A tryptophan sat among the acidic side chains and small alanines of a mostly helical patch on the target, a TetR family transcriptional regulator. The binder facing this patch was a nanobody, numbered here sequentially along its chain. All structures and binding effects were computed, not measured.

Target: MSQEARKLPYGDGRDALLAAVLDVVAEKGLRGATYRSVATRAGVNHALVTHHFGSMEGLLAATMEWSVQRSIEETGLSGIADFDGNFADTLIATVSAEPELQLFQFEMILESRRNPRIREMVERLYANYVSTVEEALARRGLDTRNEASLAIFAALDGLMLQFLTISDPDRIRAAVIQVGRLISALEATNGTAHNPPACDDSLGYDHGRTAQRDDRGP

Starting nanobody: QVQLVESGGGSVQAGGSLRLSCVASGDNLNFKMMGWFRQAPGKEREGVAALYTKNGKTYYADSVKGRFTVSLDNAKNTVYLQMNSLKPEDTALYYCAAGYFGFFLVLAPEKYSYWGQGTQVTVSA

The two are predicted to dock like this:
Amino acid sequence: MSQEARKLPYGDGRDALLAAVLDVVAEKGLRGATYRSVATRAGVNHALVTHHFGSMEGLLAATMEWSVQRSIEETGLSGIADFDGNFADTLIATVSAEPELQLFQFEMILESRRNPRIREMVERLYANYVSTVEEALARRGLDTRNEASLAIFAALDGLMLQFLTISDPDRIRAAVIQVGRLISALEATNGTAHNPPACDDSLGYDHGRTAQRDDRGP
Amino acid sequence: QVQLVESGGGSVQAGGSLRLSCVASGDNLNFKMMGWFRQAPGKEREGVAALYTKNGKTYYADSVKGRFTVSLDNAKNTVYLQMNSLKPEDTALYYCAAGYFGFFLVLAPEKYSYWGQGTQVTVSA
């Protein structure tokens, strides 16, 4: 049994471990994710966890990072600005194909309330979702603030939580389409503006703007 | 280690039927997706049929809908492709594929991590 695990290429064992984390968390909650439970589910040796990830915390971090990137890719989140029924169908179909992935992310974000290392990592990785929405809107010419992109992402995220727990797919699909309509309304409001900052020097906003320098410099 | 071994290919006249089998063996057979792909000479590999193992939902390329049926026997770790009303354009090397993750683009070859060696299907006019 363990003989086969010792001969596997590292790449094969990595995917098996990531998948095992998702499955174990879905079945037993985050507390059930241990070296033993994950390695047993993956059909690999405990030593492989340490080799690939350094620790159980390392495995969870790698799983979270991978899962966010996968969600962005699989849902086609960068295409949200098209806001048609195709996006809603794709989003629901993707989450339906692997609900464990989204459920794992929800478990990790809830755990961030009591674990600073998890919080720091989750916060950074969730910003990738918001940036993806922001970039998609920017490609459509929408000059949105980060807060608008956050609100749009949060709406989709919350709808997927309800989809996986308490609401039926048809209601959620309709709600996702409404998010798209809100984006259209934003586009229509801003469509001709591309909003030069409202002649803002004449409006008294000169106190707190670029005069501070953009040196954000490093 | 995981192995996928296809069998059941062969030659048949147009309108005929074949049943392909893919037996999975190895350490971890908890696949969420299993599928059938095909590649004709000089062409790219394309998805034919796929199955989500958790709930049994099946997916088909438009070119084979109504003619092909994918199914899974969990007790034998075997996925099947029943191919009816075969046409010459179905001639190809047929591959079994599997993956541990679910995904929307179920007929995209790049989503699958494990592949068999293929079994030849030839349909003569």

The nanobody's CDR3 supplied most of the contacts. Its F101 lay against the target's tryptophan, W66, together with D15, L18, A19, R70 and E98. The binder's Y100, G102 and F104 met neighbouring surfaces, while its K32, K54 and K111 formed salt bridges with acidic target residues. This design was the first lead, and every replacement below was made in the binder.

The first candidate was Y52→M + F101→H + G102→L + F103→L, which in our computational screen was predicted to weaken binding greatly. Y52, in CDR2, had hydrogen-bonded to the backbone of target A97, and G102 had used its own backbone to bond with target R70 and E98. F101 had covered the W66 patch, while F103 only grazed the target. The candidate had no reliable bound model, and no single replacement could be blamed.

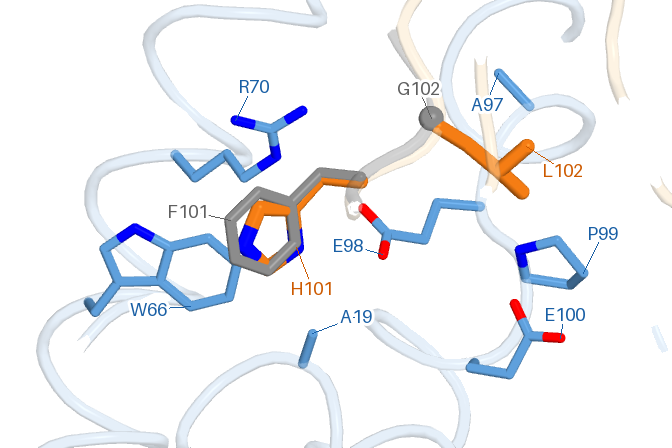
F101→H and G102→L near target W66, R70 and E98, with old side chains in gray, new ones in orange and target residues in blue. Here and below, any dashes link polar atoms that lie close in one sampled model; the discussion ignores those that don't recur across predictions.

With N28→Y + Y52→P + Y100→N + F101→Y, predicted binding to the target fell sharply. N28, in CDR1, had hydrogen-bonded to the backbone of target A42, and Y100 had rested on target A16 and A19. Asparagine offers alanines less nonpolar surface than tyrosine does, and proline constrains a backbone. Either might have mattered, but the candidate's placement was too uncertain to tell.

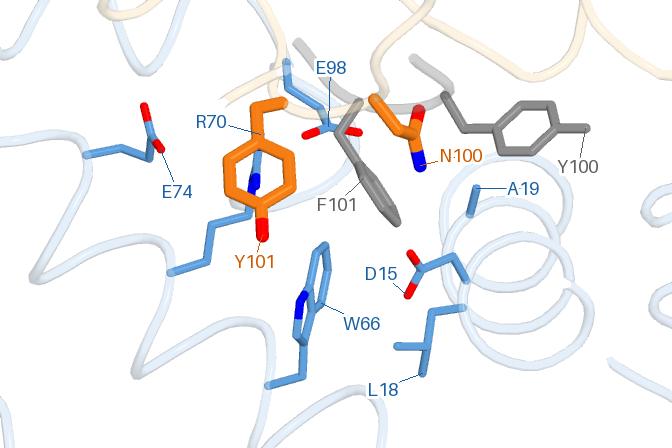
F101→Y and Y100→N near target D15, L18, A19 and W66.

Y52→I alone put predicted binding far below the current lead. Tyrosine had reached the backbone of target A97, whereas isoleucine is shorter and has no hydroxyl to offer. No convincing complex emerged, suggesting that the reach or hydrogen bonding of tyrosine helped seat CDR2.

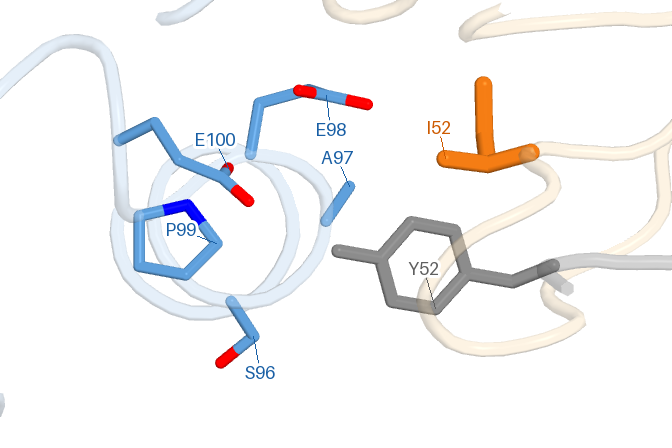
Y52→I beside target A97 and E98.

The screen predicted that Y114→K would strengthen binding. This CDR3 tyrosine had only brushed target D12, but lysine lay against the aspartate and formed a salt bridge with it. Charge pairing was a plausible reason for the gain, although the whole nanobody also shifted, taking its N28 from target A42 to A16. This candidate became the current lead.

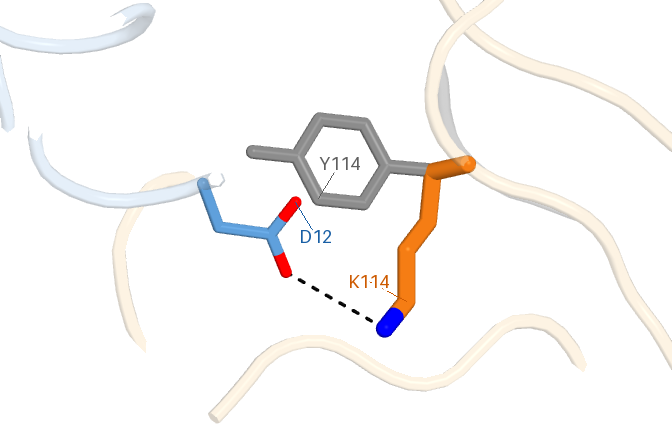
Y114→K beside target D12.

When G102→R was made in that lead, modelled binding dropped steeply. An arginine might seem a natural partner for target E98, but glycine had bonded to E98 and R70 through its backbone, and the arginine version found no dependable pose. Such a close approach probably left little room for a side chain.

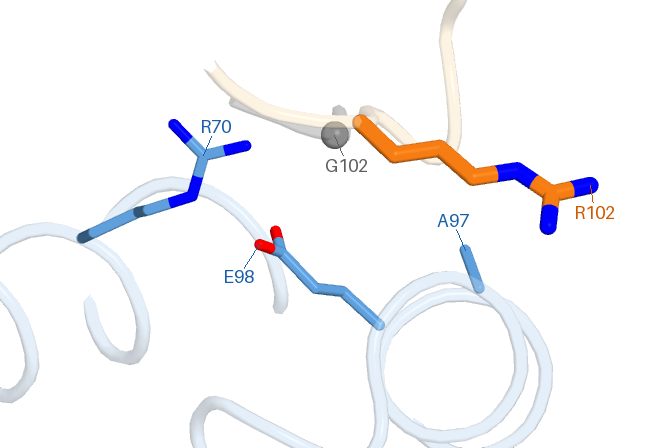
G102→R among target R70, A97 and E98.

G102→H likewise left predicted binding well short of the current lead, with no trustworthy placement. Histidine differs from arginine in shape and usual charge, so the shared result pointed to glycine itself. Its small size, or the backbone angles it allows, apparently enabled the bonds to target R70 and E98.

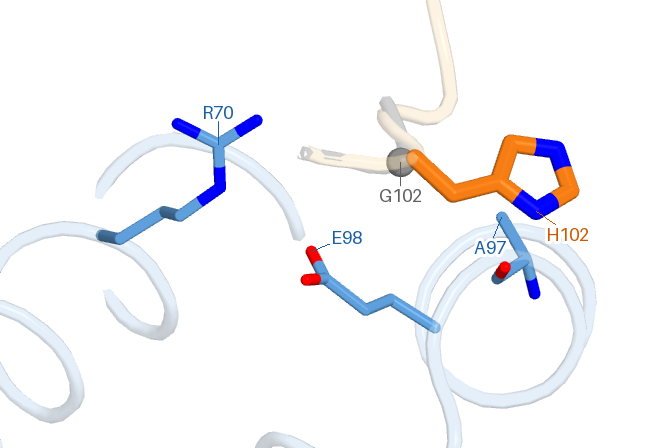
G102→H among target R70, A97 and E98.

K57→S + Y59→V + Y100→R + L105→F was predicted to weaken binding severely. Of these residues only Y100 had touched the target consistently, at D15 and A16. Arginine could in principle pair with D15, but no reliable complex was obtained. Losing the ring may have hurt, or the other replacements may have disturbed the loops.

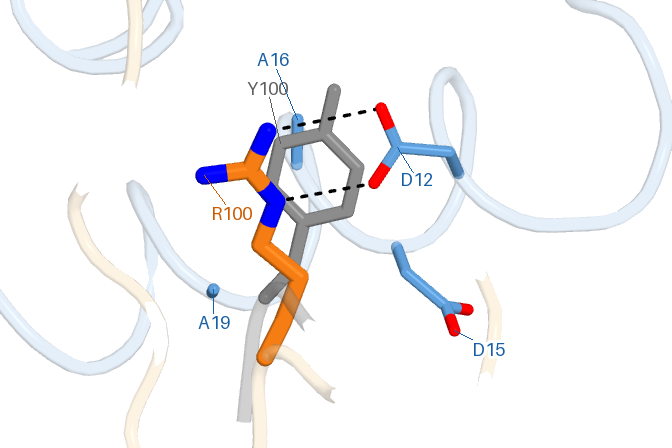
Y100→R near target D12, D15, A16 and A19.

With Y100→T + F101→M + F104→Y + V106→L, computed binding went far down. The first two replacements removed adjacent rings from the surface around target A16 and W66. F104 had rested on target T90 and A93, and V106 had no lasting contact. The new arrangement could not be modelled with confidence, leaving the individual effects unresolved.

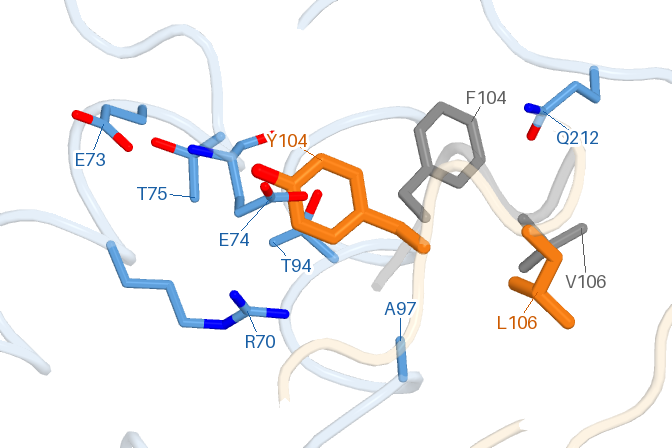
F104→Y and V106→L near target E74, T94 and A97.

N28→Y + Y100→S + F104→L + S113→D placed predicted binding much lower than the current lead. N28 had been lying against target A16 and V44. Two contacting rings, Y100 and F104, gave way to smaller groups, and an aspartate replaced a serine that skimmed target D15. Lost packing and charge repulsion were both possible causes, with no credible pose to distinguish them.

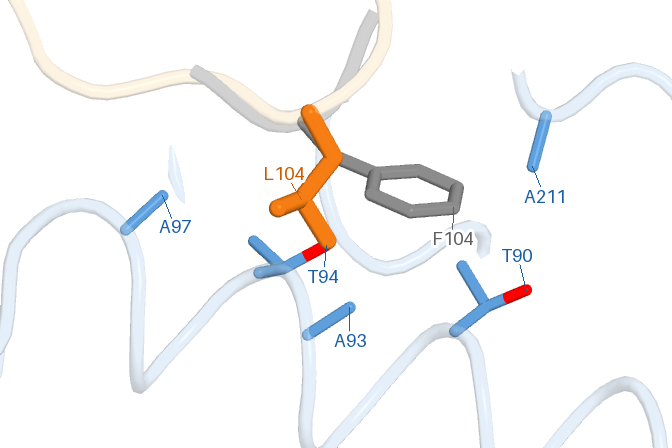
F104→L near target T90, A93 and T94.

In the screen, V106→T was predicted to weaken binding markedly. Valine had made no persistent contact with the target, so the contacts did not explain why the bound model became unreliable. Threonine has nearly the same shape but is polar, which suggested that a hydrophobic residue here supported the conformation of CDR3.

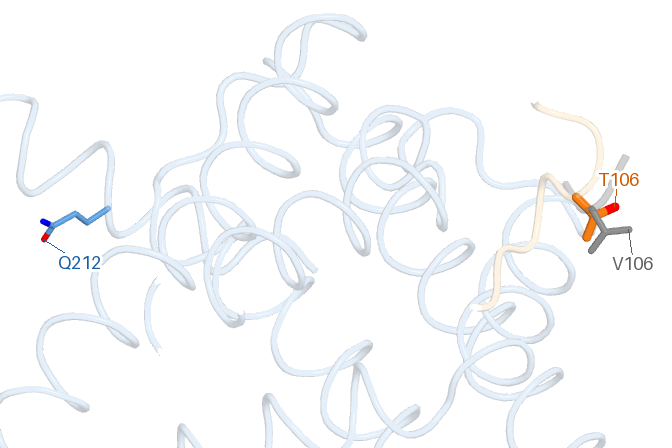
V106→T with target Q212.

Making D27→G + Y59→K + L107→P + S113→L sent expected binding sharply down. D27 and S113 had just grazed target G43 and D15, respectively, and the other two had no regular contact. Glycine and proline alter backbone flexibility, so the lack of a well-defined complex may have reflected changed loop shapes.

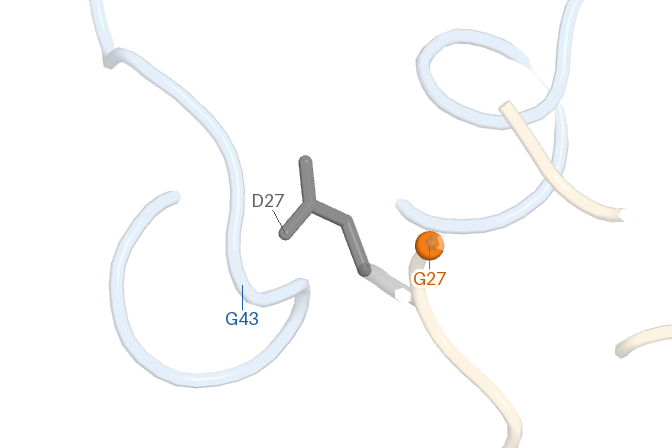
D27→G beside target G43.

L107→G by itself left modelled binding far beneath the current lead, again without a dependable pose. Leucine had no sustained target contact to lose. Like its neighbour V106, it may have braced CDR3 from within, a job that glycine would do poorly.

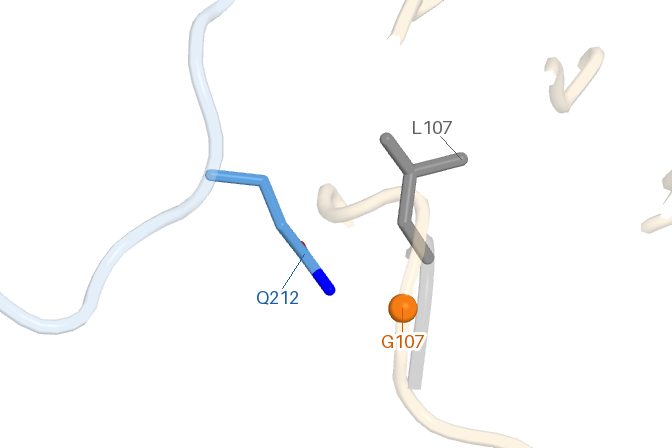
L107→G with target Q212.

F104→Y, made on its own, was predicted to strengthen binding. Phenylalanine had touched target T90 and A93, while tyrosine kept only A93, so the contacts did not account for the gain. A hydroxyl may simply have suited a partly exposed position. The replacement was carried forward, and it now looked an unlikely cause of the loss in the earlier combination that contained it.

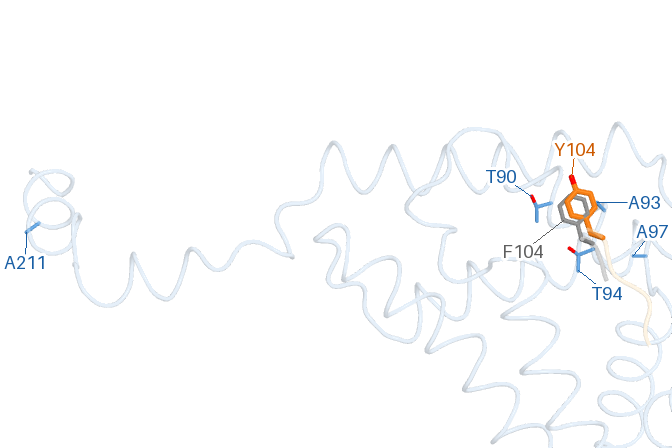
F104→Y near target T90, A93 and T94.

With K54→T + Y104→R + V106→L + K114→Y, predicted binding rose again. Arginine lay against both target T90 and A93, and L106 stayed hydrophobic without steadily touching the target. Two salt bridges disappeared, from binder K54 to target E100 and from binder K114 to target D12, although the restored tyrosine rested against D12. In CDR1, N28 returned to target A42 and N30 hydrogen-bonded to the backbone of target R41, both leaving A16. The gain belonged to the set as a whole, which became the current lead.

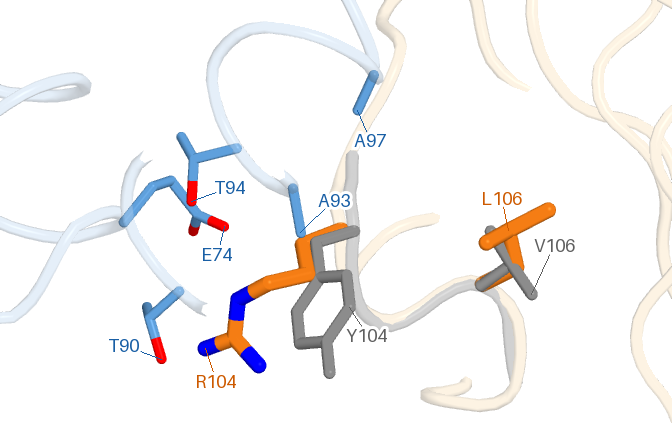
Y104→R and V106→L near target E74, T90 and A93.

The reversal R104→Y brought predicted binding below the current lead. Tyrosine kept target A93 but lost T90, and arginine was retained as the better residue in this background. Its long, flexible chain and polar tip may have fitted this surface better. Contact with T90 could not be the whole explanation, since phenylalanine had made it too and had been outdone by tyrosine.

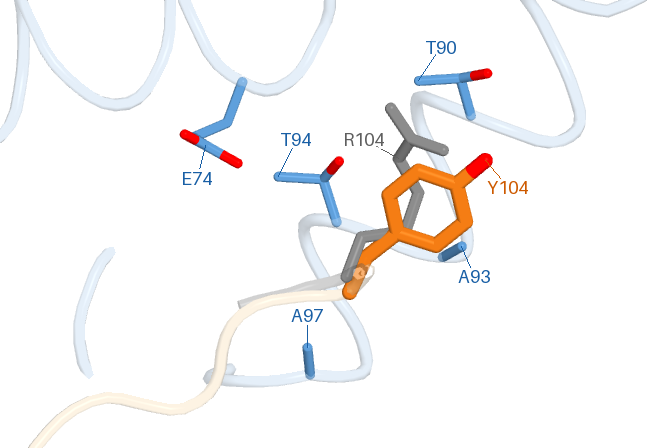
R104→Y near target T90, A93 and T94.

D27→T + K32→Y + F101→I + K111→R was predicted to weaken binding greatly. K32 had formed salt bridges with target D23 and E98, which tyrosine cannot do, and isoleucine lacked the flat face that F101 had offered the W66 patch. Arginine kept the charge with which K111 had paired with target E74, and D27 had been peripheral. The first two losses seemed the likelier causes, but the pose was uncertain and neither was tested alone.

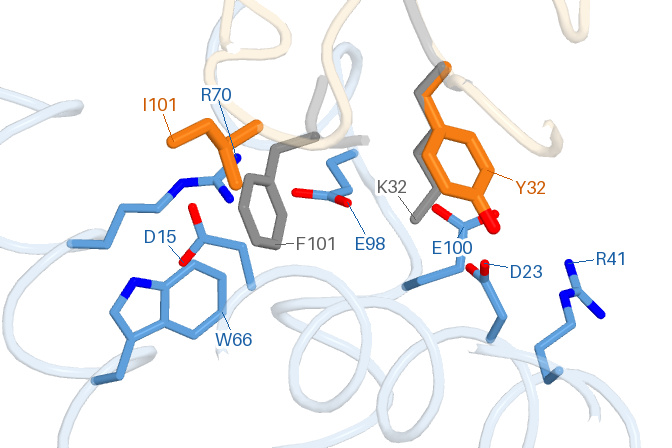
F101→I and K32→Y near target D23, W66 and E98.

The best design overall was therefore the lead carrying K54→T + F104→R + V106→L relative to the start. Its predicted binding was far better than that of the starting nanobody, and its interface was modelled with moderate confidence.

Final nanobody: QVQLVESGGGSVQAGGSLRLSCVASGDNLNFKMMGWFRQAPGKEREGVAALYTTNGKTYYADSVKGRFTVSLDNAKNTVYLQMNSLKPEDTALYYCAAGYFGFRLLLAPEKYSYWGQGTQVTVSA

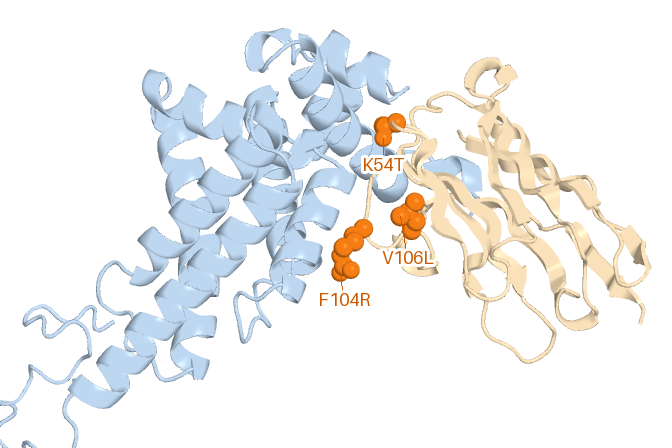
The whole final complex, with the target in pale blue, the binder in pale orange and side chains that differ from the start as orange spheres.

For this target, the predictions favored a CDR3 with glycine at 102, bonding through its backbone to target R70 and E98, and tyrosine at binder position 52 against target A97. Every lead also kept the binder's Y100 and F101 over target A16, A19 and W66, with K32 and K111 paired to target acids, although these were only ever changed in combinations. At binder position 104, facing target T90 and A93, arginine was preferred to tyrosine, and tyrosine in an earlier lead to phenylalanine. The final design's N28 and N30 held the target backbone at A42 and R41, while salt bridges from positions 54 and 114 could be given up.

The predictions argued against adding bulk at 102, exchanging the tyrosine at 52 for an aliphatic residue, or removing the hydrophobic side chains at 106 and 107, which appeared to matter even without a steady contact with the target.